# Side-chain swaps in a nanobody against a plasmid stabilization protein

The nanobody covered a patch of a Bacteroidota plasmid stabilization protein made up of one face of a helix, the loop after it and a short neighboring strand. The patch mixed charged side chains with hydrophobic ones.

Target sequence: MALEIVWTKRAIAGFDNTIKYLEKNFTDKEVKRFVKQSTEFFELLKLYPEMLEKTEKQENVYRGPINKYTILTYRLVKKTNQIQLINIRSARRKPLKG

Starting nanobody: QVQLQESGGGSVQAGGSLKLSCAASGRPVSDFSVGWFRQAPGQDREFVATIFSDGTTNYADSVKGRFTISRDNAKNTGYLQMNSLKPEDTAVYYCAALVDESGTLTDYKLYWGQGTQVTVSS

Here is the predicted structure of the unmutated complex.
């Protein structure tokens, strides 16, 4: 069965906050690049859900960078074939020059 | 369309090093993710490492600290530097490209190279 990406409210908010920050401080190109790179990561994650590091405290929870700007935390739920995005937050406060 | 050709495989003794290359054509390598995967006989294809279009990298736990993925945009080529090789690293290594076919973030396709053999003897 194919894995499905499931967004929590916290992950949606984190993703949206990054977009708003980029819209306010940078150009449309940087917003588009962030969305493209994030989407690219999520597509690969559906194929290889264990590619980021497991957290020490919770089994089936993984955490790490999805691109140079952002850290993802997600849970893999094999029973329902879901990748639950728990949190998306900035790895850096300031994006690299585009 | 993207075409991928691996090179650099071969035989080495345990503890040795090899550098694999993945020459890409059809699109600039900076436009897509390049990954390395491997398959030992009788096993499923296993993730090794990826470099995303923004330069971010990820590694399987089994290769962290020993393998380094990189790319050279001018040569349109991805690389996998493999150090401290172990017999369990023996496999056919494949490069892969995850490409947004339409440019609209809705149509991703995974392209594979033909593979290069890496053999590590004790």
């Amino acid at each position: 069965m194919a894995l499905e990406i499931v967004w929590t409210k916290r992950a949606i908010a984190g993703f949206d906050n990054t977009i708003k920050y980029l819209e306010k401080n940078f150009t449309d190109k940087e917003v588009k690049r962030f969305v493209k790179q994030s989407t690219e990561f999520f597509e690969l994650l559906k194929l290889y859900p264990e590619m980021l590091e497991k957290t020490e405290k919770q089994e089936n929870v993984y955490r790490g960078p999805i691109n140079k700007y952002t850290i993802l935390t997600y849970r893999l739920v094999k029973k329902t074939n879901q990748i639950q995005l728990i949190n998306i937050r900035s790895a850096r406060r300031k994006p690299l020059k585009g | 369309q993207v075409q991928l050709q691996e090179s650099g495989g071969g035989s080495v003794q345990a503890g040795g090093s090899l550098k694999l290359s993945c020459a890409a054509s059809g699109r600039p390598v900076s436009d897509f993710s390049v990954g390395w995967f491997r398959q030992a006989p009788g096993q499923d294809r296993e993730f090794v490492a990826t470099i995303f279009s923004d330069g971010t990298t990820n590694y399987a736990d089994s290769v962290k600290g020993r393998f380094t993925i990189s790319r050279d945009n001018a040569k349109n080529t991805g690389y996998l530097q493999m150090n401290s090789l172990k017999p369990e690293d023996t496999a056919v290594y494949y490069c892969a490209a995850l490409v947004d076919e339409s440019g609209t973030l809705t149509d991703y396709k995974l392209y594979w190279g033909q593979g290069t053999q890496v053999t590590v003897s004790s």

All structures and binding effects here came from computation rather than measurement. Residues are numbered sequentially along each chain, not by an antibody scheme. A script chose the swaps, always in the nanobody, and each step was built on and compared with the best design so far.

## Step 1: Y108R

Y108 in CDR3 lay against the target's T39, E40 and E43. With Y108R, predicted binding weakened. The variant could not be placed reliably on the target. Arginine might seem a natural partner for glutamates, but the flat ring probably mattered more than a complementary charge.

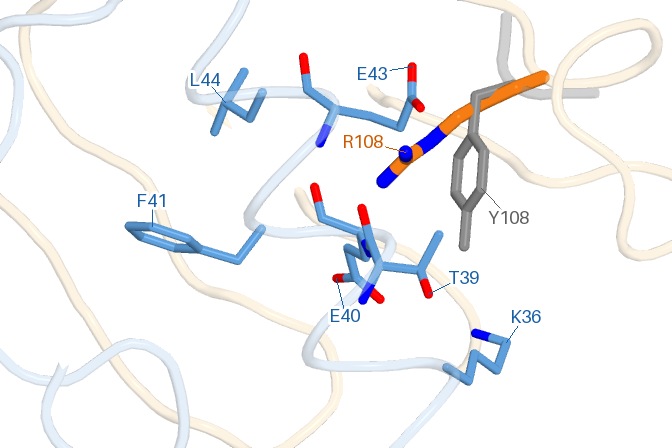
Y108R laid onto the earlier pose near target T39, E40 and E43, with the old side chain gray, the new one orange and target residues blue. Only one of the repeated predictions is pictured each time, with dashes for its possible hydrogen bonds; a bond that most other predictions lack is treated as absent in the text.

## Step 2: S33N

S33 in CDR1 formed a hydrogen bond with the target's E40. Asparagine here likely made a poorer binder. No dependable binding geometry emerged, perhaps because the larger side chain had too little room.

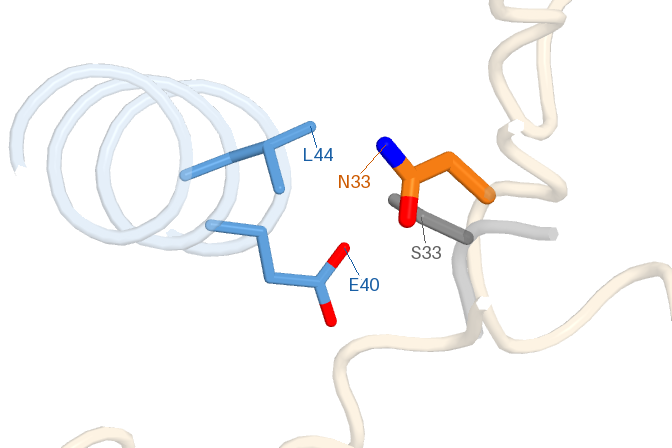
S33N beside target E40 and L44.

## Step 3: Y59F

Y59 in CDR2 only grazed the target's M51. Predicted affinity was retained after Y59F, though the swap was not kept. Phenylalanine made no lasting contact, suggesting that the hydroxyl had contributed little.

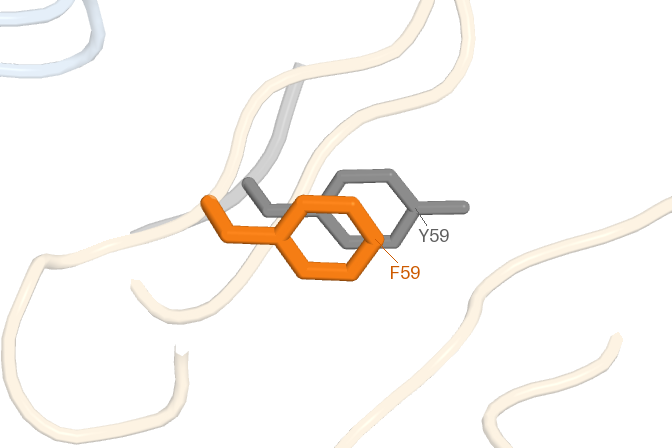
Y59F, with no target residue near enough to draw.

## Step 4: F52W

F52 in CDR2 rested on the target's E40 and F41. The computed effect of F52W was unfavorable for binding. The model could not settle on a complex, and tryptophan may have been too bulky for the site.

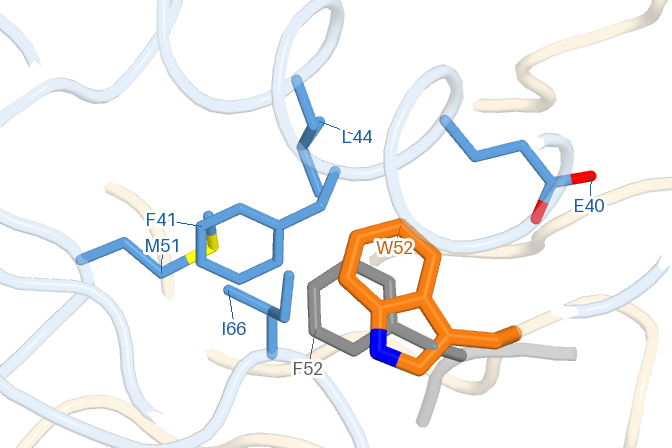
F52W among target E40, F41, L44, M51 and I66.

## Step 5: S53K

S53 in CDR2 hydrogen-bonded to the target's E40 through both backbone and side chain. With lysine there, modelled binding fell. The variant's placement was uncertain, but a long, flexible amine was presumably a poor substitute for a short hydroxyl.

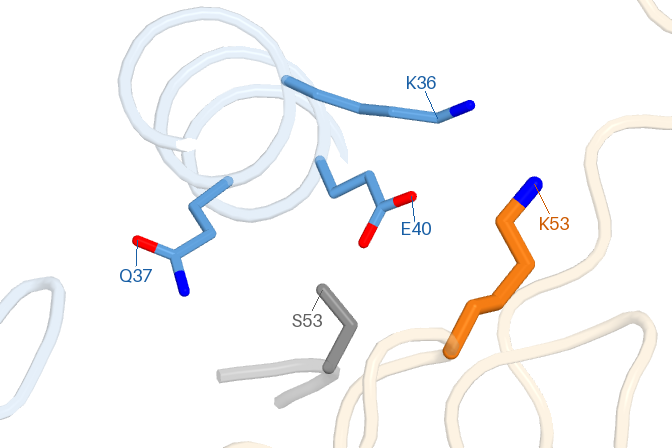
S53K near target K36, Q37 and E40.

## Step 6: L98Y

L98 in CDR3 sat against the target's E40, E43 and L44. The L98Y variant was expected to bind less well. It gave no trustworthy arrangement, possibly because a rigid ring could not fit where leucine had.

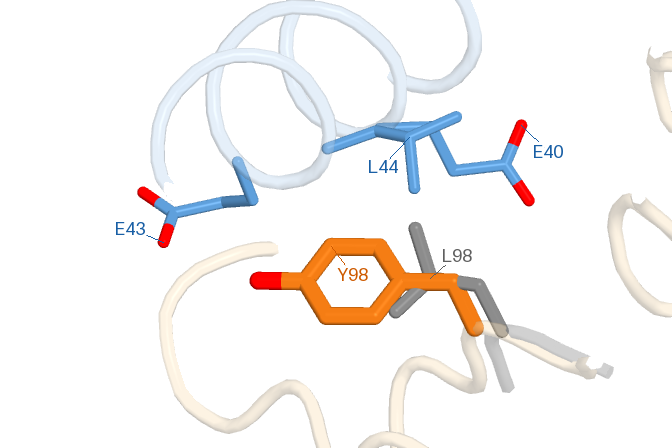
L98Y next to target E40, E43 and L44.

## Step 7: F52N and T56G

In CDR2, F52 covered the target's E40 and F41, while T56 touched N67 and hydrogen-bonded to the backbone of K68. Predicted affinity diminished with this pair. No convincing complex formed in the model. Both swaps removed packing surface, so neither could be singled out.

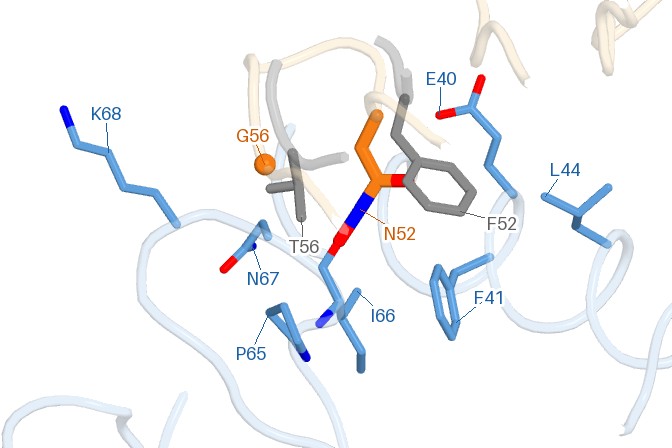
F52N and T56G near target E40, F41, N67 and K68.

## Step 8: Y108W and K109P

Y108 contacted the target's T39, E40 and E43, whereas its CDR3 neighbor K109 had no consistent partner. Together, these swaps were computed to be unfavorable. The binding mode was left unresolved. The larger ring might have crowded the helix, or proline might have bent the loop.

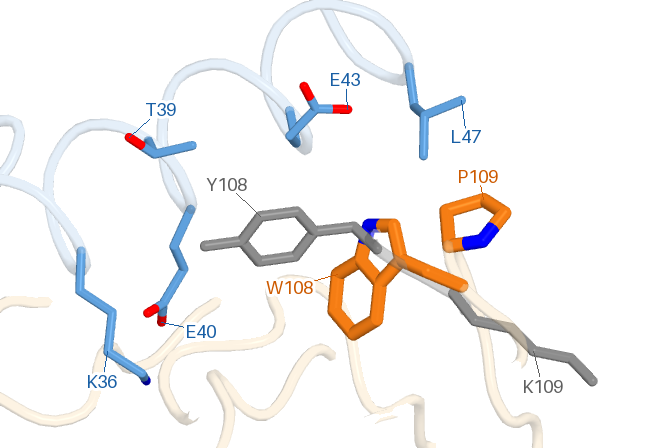
Y108W and K109P laid onto the earlier pose near target T39, E40, E43 and L47.

## Step 9: S33A

The hydroxyl of S33 was hydrogen-bonded to the target's E40. With S33A, predicted binding improved greatly, and this became the best design so far.

Alanine only brushed E40, so the contacts alone did not explain the gain. Taken with S33N, the result suggested a tight spot suited to a small, nonpolar group. A hydrogen bond does not always repay the cost of stripping water from its partners.

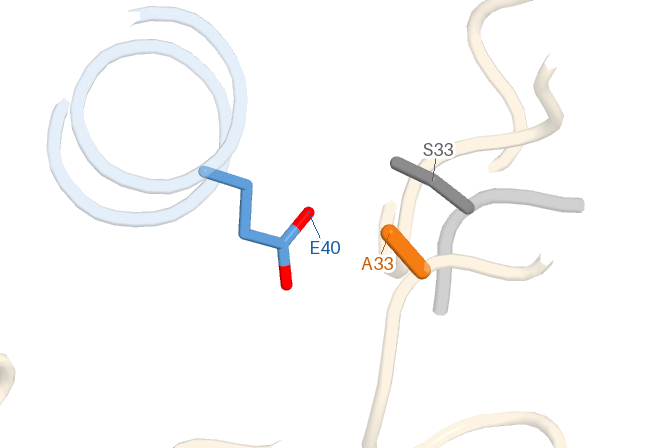
S33A beside target E40.

## Step 10: Y108F

Y108 still lay across the target's T39, E40 and E43. Phenylalanine likely made a better binder, and it was carried forward with A33. The ring kept the same partners. It probably preserved a fit that arginine could not offer, while shedding a hydroxyl that was costly to bury.

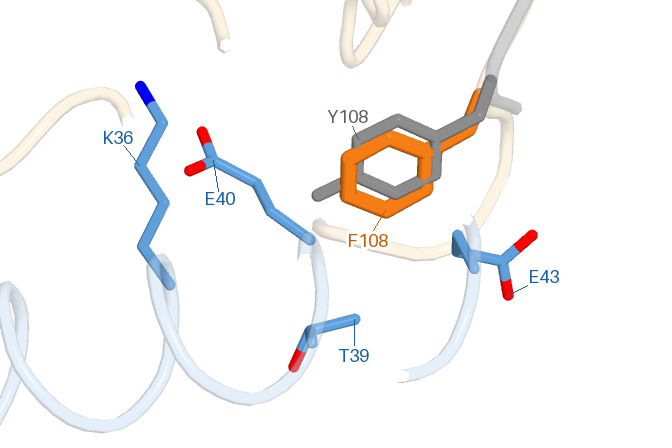
Y108F against target K36, T39, E40 and E43.

## Step 11: D54S and L110R

By now, D54 in CDR2 leaned on the target's R33 and Q37, and L110 in CDR3 touched L47. Predicted affinity dropped sharply with these swaps.

Both new residues kept those neighbors, but the nanobody's framework F37 lost contact with the target's Y48. Removing a negative charge near R33 or putting a positive one against hydrophobic L47 could each have been responsible.

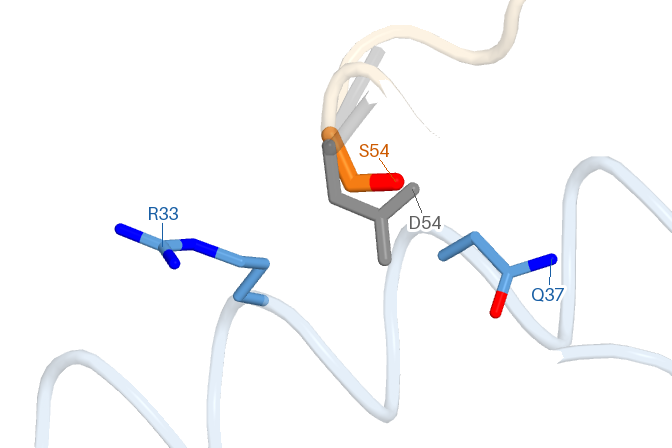
D54S near target R33 and Q37.

## Step 12: D31S

D31 in CDR1 reached the target's K36 through a backbone hydrogen bond. The computed effect of D31S was neutral, and aspartate stayed. Serine kept the bond, as one would expect of a main-chain interaction.

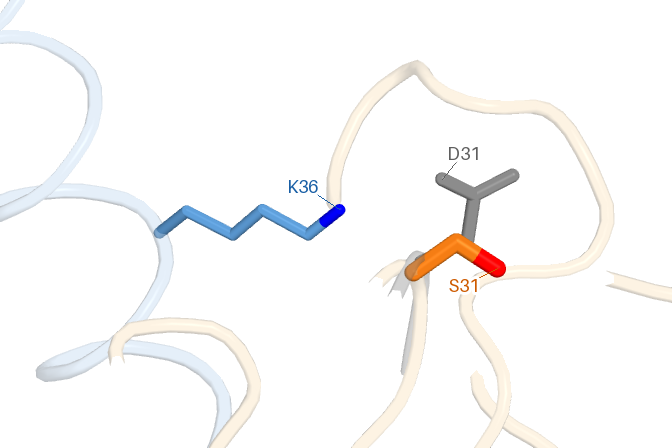
D31S beside target K36.

## Step 13: V34M and N58L

V34 in CDR1 made no regular contact with the target, and N58 in CDR2 only skimmed F41, M51, L52 and P65. With both swaps, modelled binding improved, and they joined the best design so far.

L58 nestled against the target's F41, M51 and L52, and the nanobody's A33 settled more firmly on E40. M34 stayed off the interface. Leucine filling a hydrophobic patch was the simplest explanation, but neither swap was tried alone, and M34 could have helped indirectly.

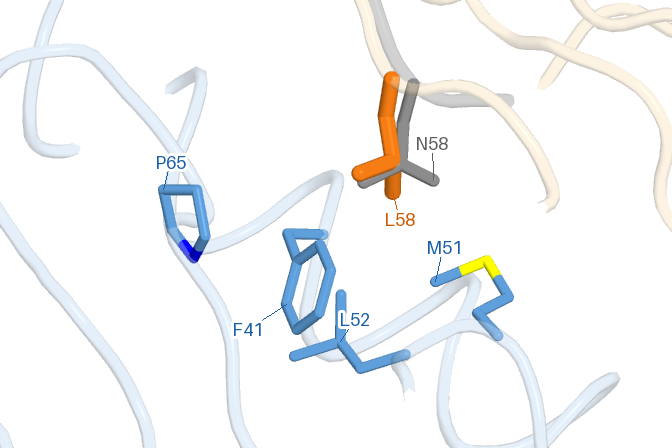
N58L among target F41, M51, L52 and P65.

## Step 14: F32I

F32 in CDR1 had only a glancing contact with the target's E40. The F32I variant was likely on par with the best design so far and was not adopted. Isoleucine was just as peripheral. The nanobody's framework F47 lost its contact with target Y48, at no evident cost.

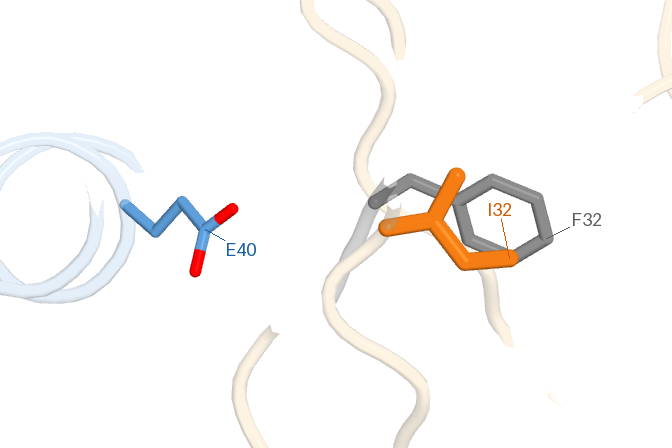
F32I near target E40.

## Step 15: D54F

D54 sat against the target's R33 and Q37. Predicted affinity was greatly diminished by D54F.

The ring met R33 and K36 instead. The nanobody's T56 gained a hydrogen bond to target Q37, but A33 lost its packing against E40. An acid probably suited these positively charged surroundings better, which would also fit step 11.

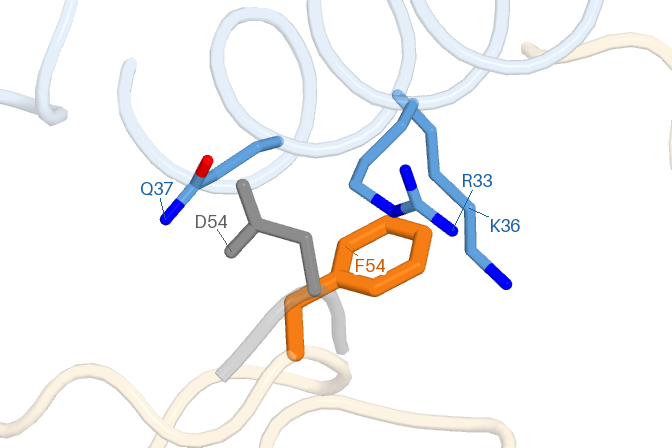
D54F near target R33, K36 and Q37.

## Step 16: F52E

F52 now touched the target's Q37, E40 and F41. The computed effect of F52E was strongly unfavorable.

Glutamate hydrogen-bonded to Q37 and contacted F41 and L44, but brought its negative charge close to E40. The nanobody's A33 and T56 also lost their packing against E40 and Q37, respectively. Repulsion likely compounded the loss of the ring, whose size and nonpolar character no tested replacement matched.

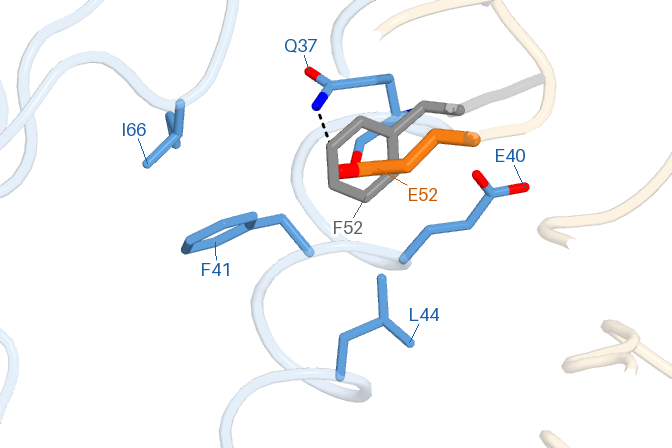
F52E among target Q37, E40, F41, L44 and I66.

## Step 17: A33S and F108Y

A33 rested on the target's E40, and F108 on T39, E40 and E43. With both starting residues restored, predicted binding weakened.

S33 regained its hydrogen bond and Y108 kept the ring's contacts, while the nanobody's L105 slipped off target V35. This agreed with steps 9 and 10, where each hydroxyl had appeared to be a liability.

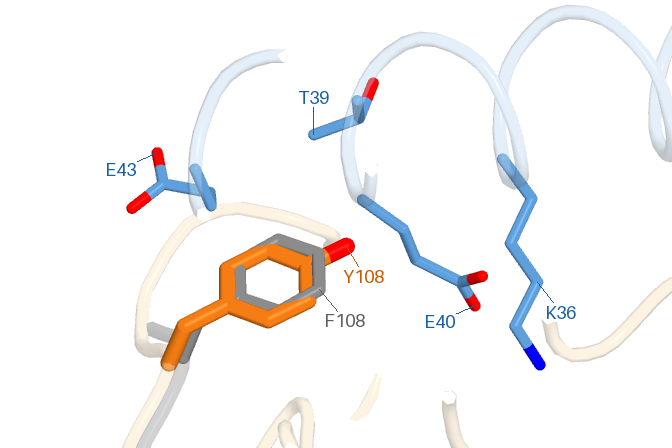
F108Y against target K36, T39, E40 and E43.

## Step 18: S53G and L105Q

S53 held the target's E40 by backbone and side chain, and L105 in CDR3 covered V35 and K36. This pair likely made a far poorer binder.

G53 kept only the backbone bond. Q105 stayed on K36 and hydrogen-bonded to T39, but left V35. Either loss, or glycine's extra flexibility, could have caused the decline.

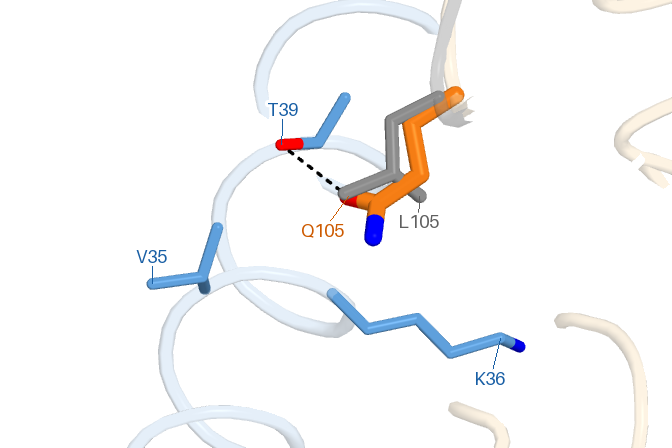
L105Q near target V35, K36 and T39.

## What this target wants from a binder

The best design overall came from step 13 and carried S33A, V34M, N58L and Y108F. It was predicted to bind far better than the start, with a confidently modelled interface.

Final nanobody: QVQLQESGGGSVQAGGSLKLSCAASGRPVSDFAMGWFRQAPGQDREFVATIFSDGTTLYADSVKGRFTISRDNAKNTGYLQMNSLKPEDTAVYYCAALVDESGTLTDFKLYWGQGTQVTVSS

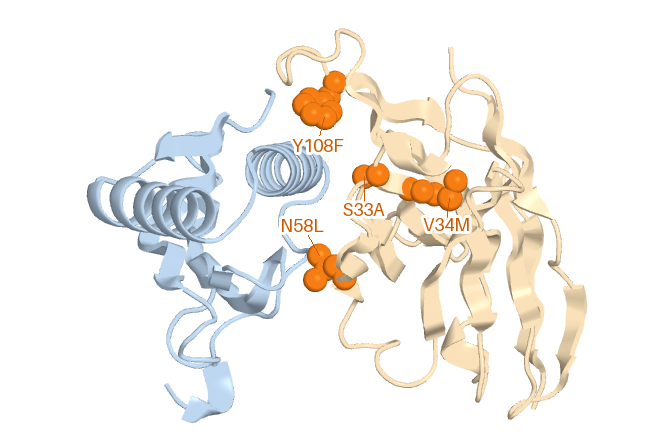
The final complex, with the target pale blue, the nanobody pale orange and side chains changed from the start shown as orange spheres.

The predictions favored a close, mostly nonpolar fit around the target's E40. In the binder, that meant a small alanine at 33, phenylalanines at 52 and 108, and leucine at 98, with serine at 53 supplying the hydrogen bonds. They also favored aspartate at 54, near the target's R33.

Binder leucines at 58, against target F41, M51 and L52, and at 105, against V35 and K36, looked well suited, although both were changed only in paired swaps. Binder positions 31, 32 and 59 tolerated the replacements tried.

The predictions argued against extra bulk at binder positions 33, 52, 54 and 98, hydroxyls at 33 and 108, and an acid at 52. They also discouraged the positive charges tried at 53 and 108, despite the glutamates nearby: on this helix, shape appeared to count for more than opposite charge.